A binder for this site on the DinB-like domain-containing protein from an Anaerolineae bacterium must satisfy a chemically mixed surface. Aromatic rings and small nonpolar side chains lie among histidines, acids and many arginines and lysines, so covering the nonpolar parts risks burying polar groups without a partner. All structures and binding effects described here are computed from modelled interfaces; none is measured.

The target sequence is: MTSTEKISIYLELGKKKTIACTLNYFGLFRIAKSEDEALASLLAYSKRYSEILNTAGIDFQAPSSLDDLNIIARYEGNATTDFGSPGIIPDEDKRNISETDQERYEKLLRVCWKAFDKTVINAKGKELRKGPRGGGRSLEKIIQHVRESNLAYLRKQAQTVPKELREDMHVIHLAILETLHAAVRGEIPEKGPRGGALWPTPYFVRSTVGHVVDHIWEIEDRVLK

The starting design, a 63-residue minibinder, is: NEEEKIEKLMKAFMEELEANDGDFDFDDIKKFLEENMEEFGLDPDDDGLYEYIIDQMILILFR

Modelled complex:
Amino acid sequence: MTSTEKISIYLELGKKKTIACTLNYFGLFRIAKSEDEALASLLAYSKRYSEILNTAGIDFQAPSSLDDLNIIARYEGNATTDFGSPGIIPDEDKRNISETDQERYEKLLRVCWKAFDKTVINAKGKELRKGPRGGGRSLEKIIQHVRESNLAYLRKQAQTVPKELREDMHVIHLAILETLHAAVRGEIPEKGPRGGALWPTPYFVRSTVGHVVDHIWEIEDRVLK
Amino acid sequence: NEEEKIEKLMKAFMEELEANDGDFDFDDIKKFLEENMEEFGLDPDDDGLYEYIIDQMILILFR
């Protein structure tokens, strides 16, 4: 039996919700009402996460128990945390990126985008389960939401897409990849055009991957046969 | 000053999210802004401001 290296976890501890995030496996995070539930959910989704990564040959062995996890930080969460969204930039993300980082991040983004496209194709023509109040986004609205979120994340790198091209997900993906190259060259400013704080580039990647992976799982969980 | 107005609008948005258990989509955000930006002293016809505010709301909404 080969031993499994423990996976580093940081927590966002809100008043209403806890978010359990892997430090190094961007996109593997889960939200729950408590630390124990968030960690249990993270374990439950880890095999699905590994299925995404393994299609591109990215090594990840899914943890199977709490003993496979190592909690390295507990951050005080904020209002964003309590609404169920990651709101804390972990200390390890607060750095510049190297060319090696850019290559690794591009590979991760591309595998997640391919998985999203596959998930969308599989869901076309099917009904999606509605929420308790009869709501819930249609497939087309989920795709629009992912597009709009990517544009917002790009603006956290002071990068924009021309207005006439913002409906084109391929153009948006190219802009994300170009942002990584700009970051390697040190071309991402410290402040946005309105003076707002920008994200460190690792956190931009974490957020972009995390968002699309969460919506892959939303679609998979909601599709009715 | 503008920053303070945005913070007040964001607080009102978070109260609205809580009242709806976070059941909010992009169209609900647009409607919220249509109904509230001018009341908070923010110009809805300033496209840069509008996009900035929507981005902050999308970052919270995540879902």
């Amino acid at each position: 039996m080969t031993s499994t290296e423990k996976i580093s976890i940081y927590l966002e501890l809100g008043k209403k919700k806890t978010i359990a995030c892997t430090l190094n496996y961007f996109g593997l995070f889960r939200i729950a009402k408590s630390e124990d539930e968030a960690l249990a959910s993270l374990l439950a989704y880890s095999k699905r996460y590994s299925e995404i990564l393994n299609t591109a040959g990215i090594d990840f062995q899914a943890p199977s128990s709490l003993d496979d996890l190592n909690i390295i930080a507990r951050y005080e969460g904020n209002a964003t945390t309590d609404f169920g969204s990651p709101g804390i930039i972990p200390d390890e993300d607060k750095r510049n990126i190297s060319e090696t980082d850019q290559e690794r991040y591009e590979k991760l983004l591309r595998v997640c985008w391919k998985a999203f496209d596959k998930t969308v194709i599989n869901a076309k023509g099917k009904e999606l389960r509605k929420g308790p109040r009869g709501g819930g986004r249609s497939l087309e609205k989920i795709i629009q939401h992912v597009r709009e979120s990517n544009l917002a994340y790009l603006r956290k790198q002071a990068q924009t897409v021309p207005k006439e091209l913002r409906e084109d997900m391929h153009v948006i993906h190219l802009a994300i990849l170009e942002t990584l190259h700009a970051a390697v060259r040190g071309e991402i400013p410290e402040k946005g055009p309105r003076g707002g704080a920008l994200w460190p580039t690792p956190y931009f990647v974490r957020s972009t991957v995390g968002h699309v992976v969460d919506h892959i799982w939303e679609i998979e969980d909601r599709v009715l046969k | 000053n503008e920053e303070e107005k945005i913070e007040k609008l964001m607080k009102a948005f978070m109260e609205e999210l809580e009242a709806n258990d976070g059941d909010f989509d992009f169209d609900d955000i647009k409607k919220f802004l249509e109904e509230n930006m001018e009341e908070f002293g923010l110009d809805p016809d300033d496209d840069g401001l509008y996009e900035y505010i929507i981005d902050q709301m999308i970052l919270i909404l995540f879902r």

Each mutant is compared with the parent, the best design up to that point. Substitutions are always in the binder.

Phe24Val shrinks a loop residue that only grazes the target's Arg137. The mutant is predicted to bind about as well as the parent, which stays in place. Val24 has no steady target contact, suggesting that the ring contributes little to the interface.

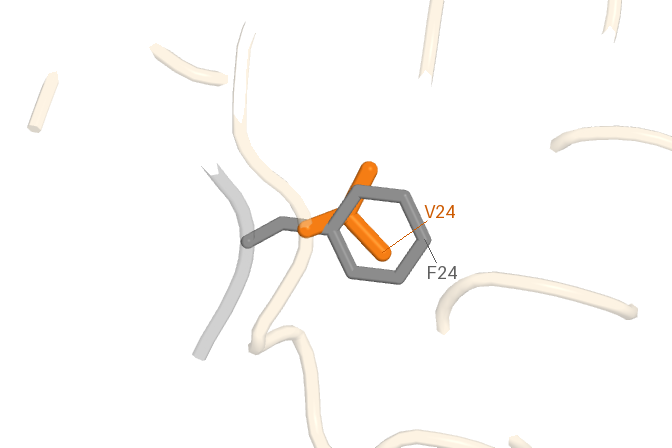
Phe24Val, with the old side chain in gray and the new in orange; target residues, blue in the close-ups, are too distant to be drawn here. Here and below, any dashes link polar atoms that lie close in one sampled model; the description keeps to bonds found in a majority of the models.

Phe62Tyr adds a hydroxyl to a ring lying against the target's Phe29, Ser85, Pro86, Gly210 and His211, at a position whose backbone hydrogen-bonds to His145 and His211. Predicted binding is essentially unchanged, and the substitution is not kept. Tyr62 retains most of these contacts, reaches the target's Tyr153 and hydrogen-bonds to the backbone of Gly210 and His211. The new bonds may merely repay the cost of taking the hydroxyl out of water.

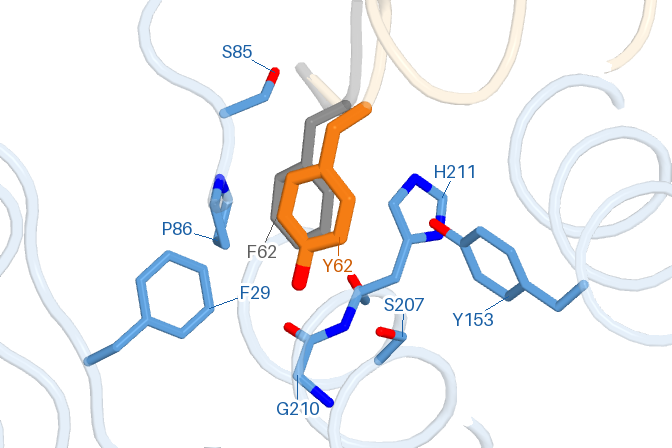
Phe62Tyr among the target's Phe29, Ser85, Pro86, Tyr153, Gly210 and His211.

Arg63Pro alters the binder's last residue, whose backbone hydrogen-bonds to the target's Arg137. By the model, this mutant is less likely to bind, and it is discarded. It yields no reliable bound arrangement, so the cause is uncertain, although proline restricts the backbone and may prevent the terminus from settling.

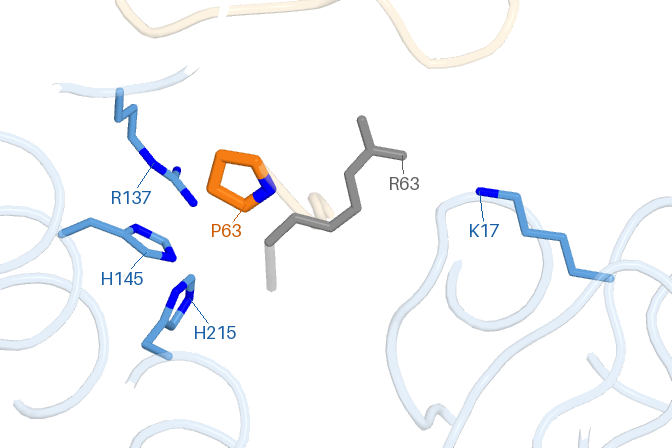
Arg63Pro near the target's Arg137, His145 and His215.

Glu2Tyr, Asp25Asn and Phe62Asn come together. Glu2 forms a salt bridge with the target's Arg194, Asp25 lightly touches Arg137 and Lys141, and Phe62 sits as before. The mutant is expected to be a comparable binder, and the parent stands. Tyr2 has no steady contact, Asn25 rests on the target's Arg137, and Asn62 hydrogen-bonds to Ser85, the Pro86 backbone and Tyr153. The binder's Asp46 and Leu49 also release Arg194. Polar contacts may offset these losses, and a ring at position 62 appears dispensable in this combination.

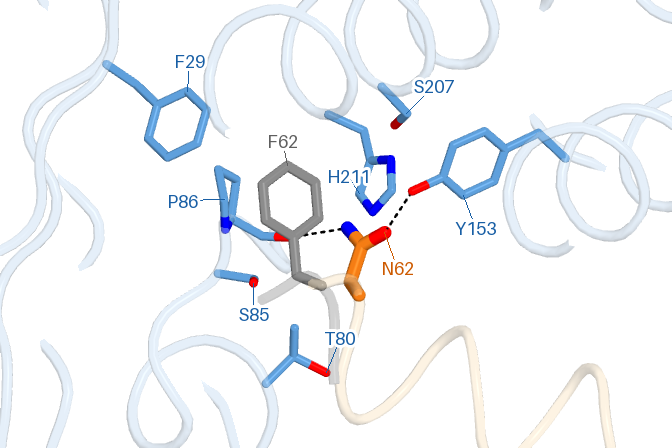
Phe62Asn with the target's Phe29, Ser85, Pro86, Tyr153 and His211.

Ile58Val, Leu59Phe and Ile60Arg change consecutive residues of the third helix. Ile58 contacts the target's Glu148 and Ser149, Leu59 lies against Tyr153, Lys156 and Trp199, and Ile60 covers Phe83 while its backbone bonds to Ser85. Weaker binding is predicted, and the set is dropped. The model cannot place this mutant with confidence. Reshaping a nonpolar stretch while inserting a charge plausibly spoils the fit, but no single substitution can be blamed.

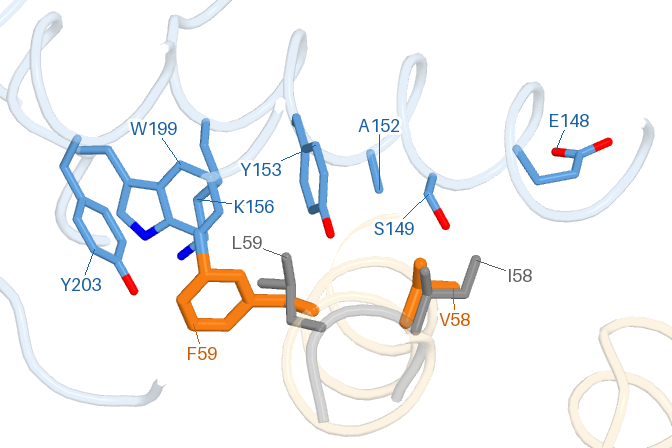
Leu59Phe and Ile58Val beside the target's Glu148, Ser149, Tyr153, Lys156 and Trp199.

Asp55Tyr and Gln56Asp lie about a turn earlier in that helix. Asp55 rests on the target's Ala152 and Arg155 and forms a salt bridge with the latter, whereas Gln56 hardly reaches Lys156. The mutant is predicted to bind much more tightly and becomes the parent. Tyr55 spreads across the target's Leu151, Ala152 and Arg155, the binder's Glu51 takes over the bridge to Arg155, and Asp56 remains marginal. The ring probably covers nonpolar surface better than a carboxylate while the arginine keeps a partner, though neither substitution is tested alone.

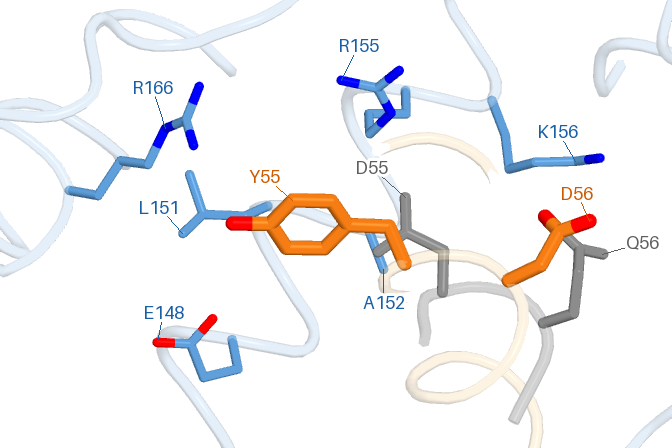
Asp55Tyr and Gln56Asp facing the target's Leu151, Ala152, Arg155 and Lys156.

Glu18Lys and Arg63Glu each reverse a charge. Glu18 pairs with the target's Lys16, and the backbone of Arg63 now bonds to Arg137 and His215. The result is expected to be a weaker binder and is set aside. Lys18 gives up the salt bridge and leans on the target's Phe83, Glu63 makes backbone bonds to Arg137 and His145, and the binder's Ile60 loses its bond to Ser85. Either reversal could be responsible.

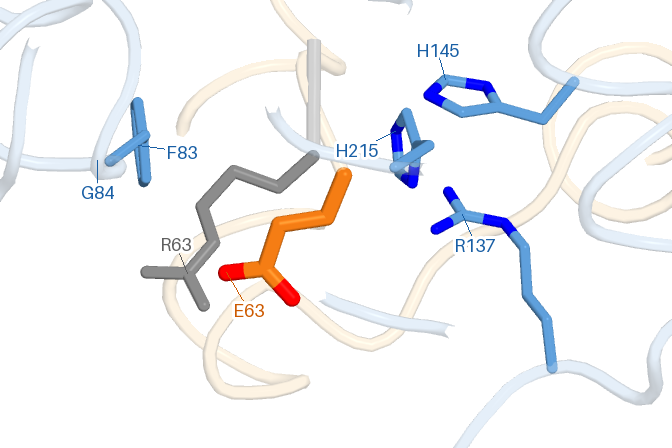
Arg63Glu near the target's Arg137, His145 and His215.

Tyr52Asn and Leu59Phe replace residues that contact, respectively, the target's Arg194 and a patch formed by Ala152, Tyr153, Lys156 and Trp199. This mutant is far less likely to bind, by the model, and is not retained. Asn52 still touches Arg194 and hydrogen-bonds to the target's Arg155, but Phe59 keeps only Tyr153 and Trp199, and the binder's Ile60 again loses its bond to Ser85. Both mutants containing Phe59 fare poorly, hinting that a rigid ring fits this patch badly, although losing the Tyr52 ring may also matter.

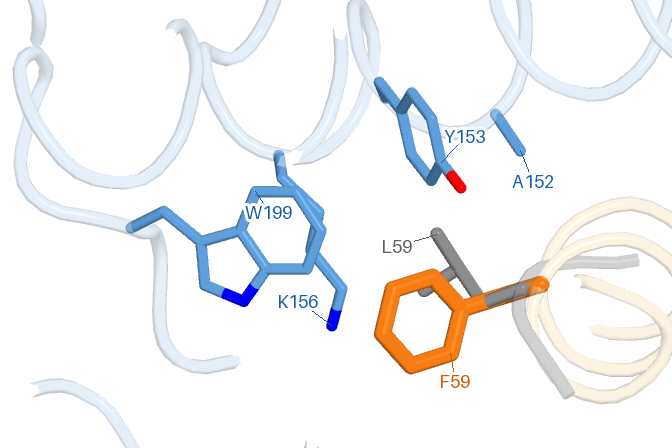
Leu59Phe against the target's Ala152, Tyr153, Lys156 and Trp199.

Phe26Asn substitutes an amide for a ring in the second helix that rests on the target's Glu148. A much stronger binder is expected, and it replaces the parent. Asn26 hydrogen-bonds to the target's His145 and Glu148. Around it, the binder's Asp25 settles on Arg137, Asp27 bonds to Gln144, and Lys30 forms a salt bridge with Glu148, although Ile58 and Leu59 give up some packing. The gain belongs to this substitution alone, probably because the ring covers polar groups that it cannot satisfy and the amide can.

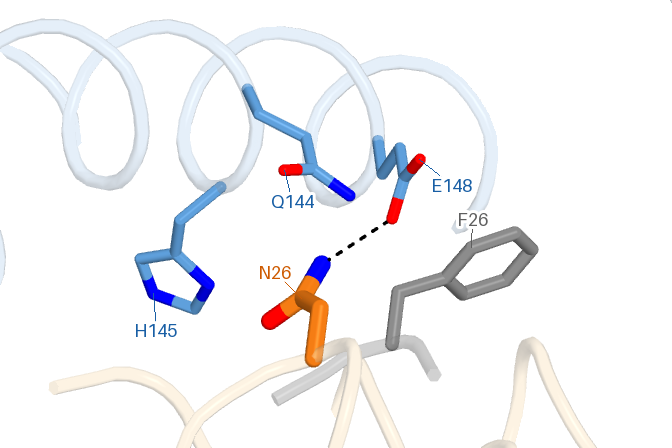
Phe26Asn with the target's Gln144, His145 and Glu148.

Asp46Tyr and Leu61Asn affect a salt bridge to the target's Arg194 and a packing contact with His145, respectively. The pair is predicted to bind more weakly and is not adopted. The binder shifts on the target, Tyr46 scarcely meets Arg194, and Asn61 hydrogen-bonds to Thr80 and, through its backbone, Ser85. The binder's Leu17, Leu49 and Tyr55 lose contact with Phe83, Arg194 and Leu151, respectively, so the cost may lie in the displacement.

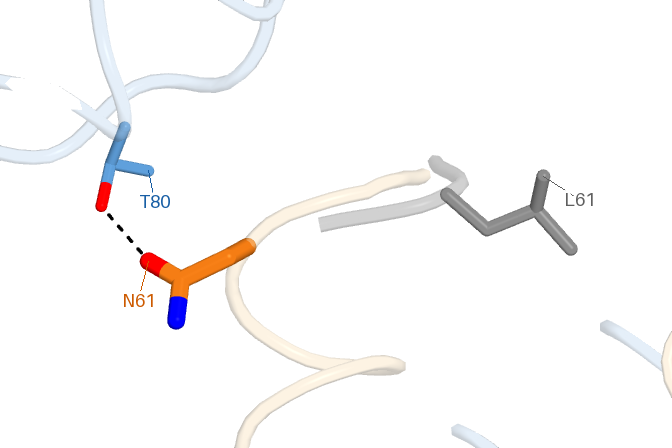
Leu61Asn near the target's Thr80, with the old binder laid onto the new pose.

Met14Ile, Leu49Tyr and Phe62Leu are made together. Met14 contacts the target's Ala79 and Phe83, Leu49 lies on Arg194, and Phe62 is enclosed by Phe29, Ser85, Pro86, His211 and Asp214, with backbone bonds to nearby histidines. The model makes binding less likely, so the parent is unchanged. The binder again moves: Ile14 keeps only Phe83, Tyr49 just brushes Arg194, and Leu62 has only faint contact with Phe83 and Ser85. Leucine offers neither a ring nor the polar bonds of Asn62, which may matter, but the other substitutions also shed contacts.

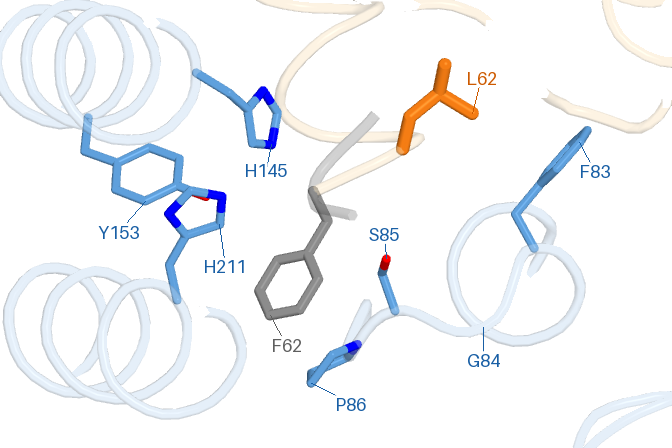
Phe62Leu with the target's Phe83, Ser85, Pro86, His145 and His211.

Glu18Tyr, Asn20Lys and Leu61Asn form another set. In this parent Glu18 rests on the target's Phe83, Asn20 has no steady contact, and Leu61 lies against His145. Tighter binding is predicted, and all three pass into the new parent. Tyr18 stays on Phe83, Lys20 finds no lasting partner, and Asn61 hydrogen-bonds to the target's Thr80. The third helix rearranges its contacts, with the binder's Asp56 bridging to Arg155, Leu59 moving to Glu148 and Ile60 reaching Ala152. Aromatic packing and the new hydrogen bond may both help. Since Asn61 is compatible with a gain, suspicion for the earlier loss falls more on Asp46Tyr.

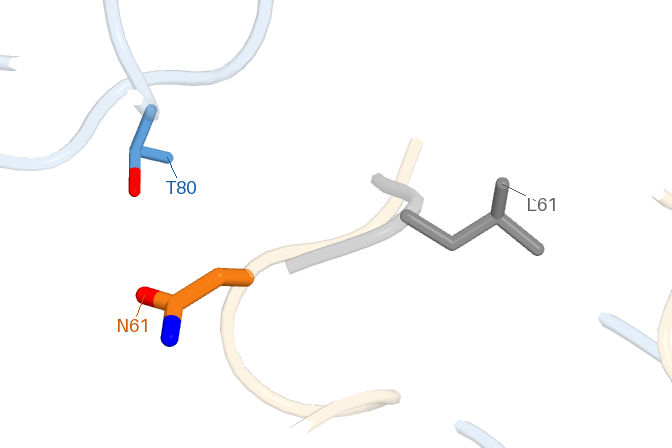
Leu61Asn beside the target's Thr80, with the old binder superposed on the new pose.

Asp21Tyr, Asp23Tyr and Tyr55Trp all add aromatic bulk. Asp21 skims the target's Arg133, Asp23 skims Gly135 and Gly136, and Tyr55 covers Leu151, Ala152 and Arg155. This mutant is expected to be a weaker binder and goes no further. Tyr21 makes no steady contact, Tyr23 lies on the glycines, and Trp55 extends to the target's Arg166, while the binder's Asn61 loses packing on Thr80. The contacts do not readily explain the decline; removing acids near an arginine-rich loop is one possibility.

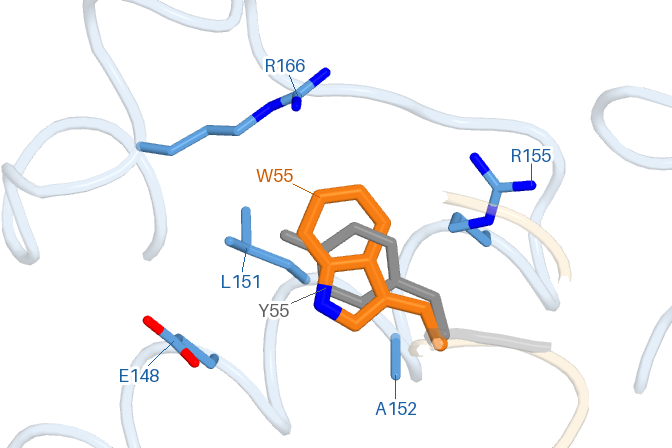
Tyr55Trp over the target's Leu151, Ala152, Arg155 and Arg166.

Glu51Gln neutralizes a side chain that forms salt bridges with the target's Arg155 and Arg166. The mutant is predicted to bind more weakly, and Glu51 is kept. Gln51 hydrogen-bonds to the same arginines, and the binder's Asp47 switches from Lys163 to Arg166. Because glutamine nearly preserves the shape, the charge itself is probably what counts.

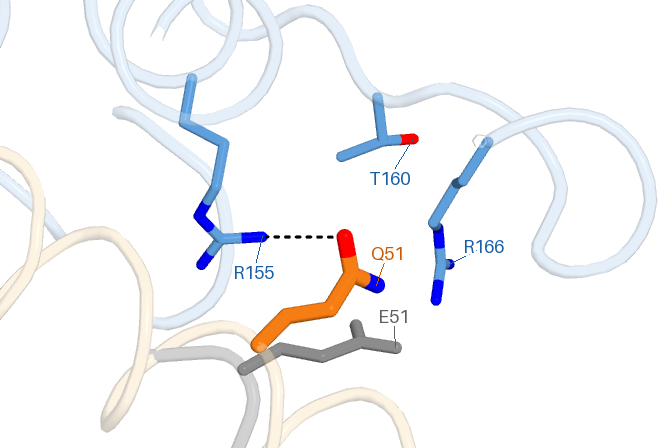
Glu51Gln with the target's Arg155 and Arg166.

Phe24Met and Asp46Asn change a residue at the fringe of the target's Arg137 and the acid paired with Arg194. By the model the mutant is less likely to bind, and the parent is retained. Met24 remains peripheral, Asn46 has no steady contact, and the binder shifts, breaking its bridges from Asp47 to the target's Lys163 and from Asp56 to Arg155. Given the earlier tolerance of Val24, the lost charge is the likelier cause.

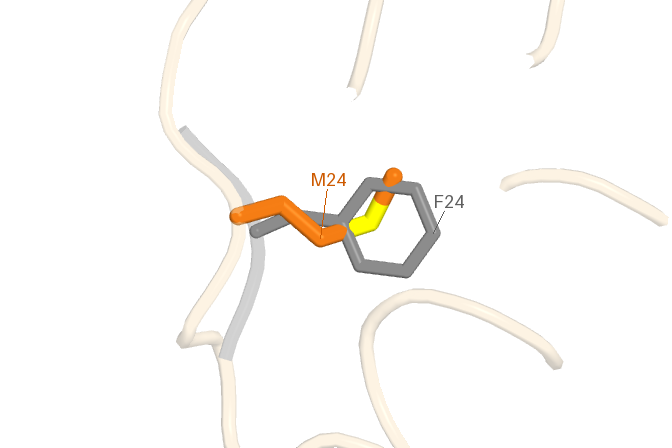
Phe24Met, with no target residue near enough to be drawn.

The best design overall carries Glu18Tyr, Asn20Lys, Phe26Asn, Asp55Tyr, Gln56Asp and Leu61Asn. It has a confidently modelled interface and is predicted to bind much more tightly than the starting design.

Its sequence is: NEEEKIEKLMKAFMEELYAKDGDFDNDDIKKFLEENMEEFGLDPDDDGLYEYIIYDMILINFR

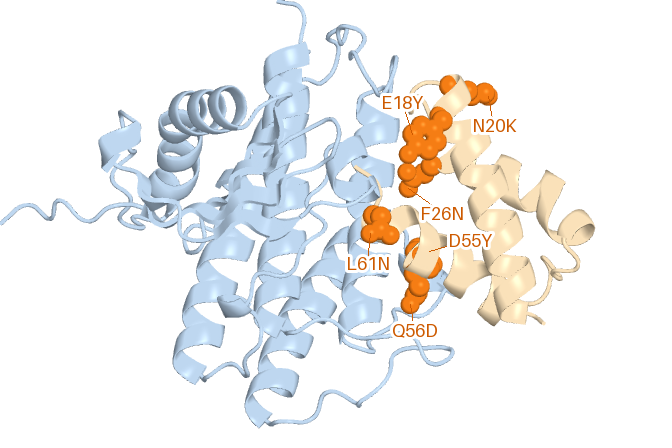
The final complex, with the target in pale blue, the binder in pale orange and the side chains that differ from the start as orange spheres.

The predictions favor a binder that matches this target patch by patch. The target's His145 and Glu148 are best met by a small polar side chain at position 26, supported by Asp27 and Lys30. Its basic residues call for acids, most clearly Glu51 against Arg155 and Arg166, and probably Asp46 against Arg194, although an early mutant loses that bridge without net cost. Nonpolar contact comes from the binder's Tyr55 over Leu151 and Ala152, Ile60 against Tyr153 and Trp199, and Met14, Leu17 and Tyr18 around Phe83, with Asn61 supplying a hydrogen bond to Thr80. The predictions disfavor phenylalanine at position 26, neutralizing Glu51 and proline at position 63. Less certainly, since these changes occur only in combination, they disfavor replacing Asp46, phenylalanine at position 59 and aromatic bulk added simply to make more contact.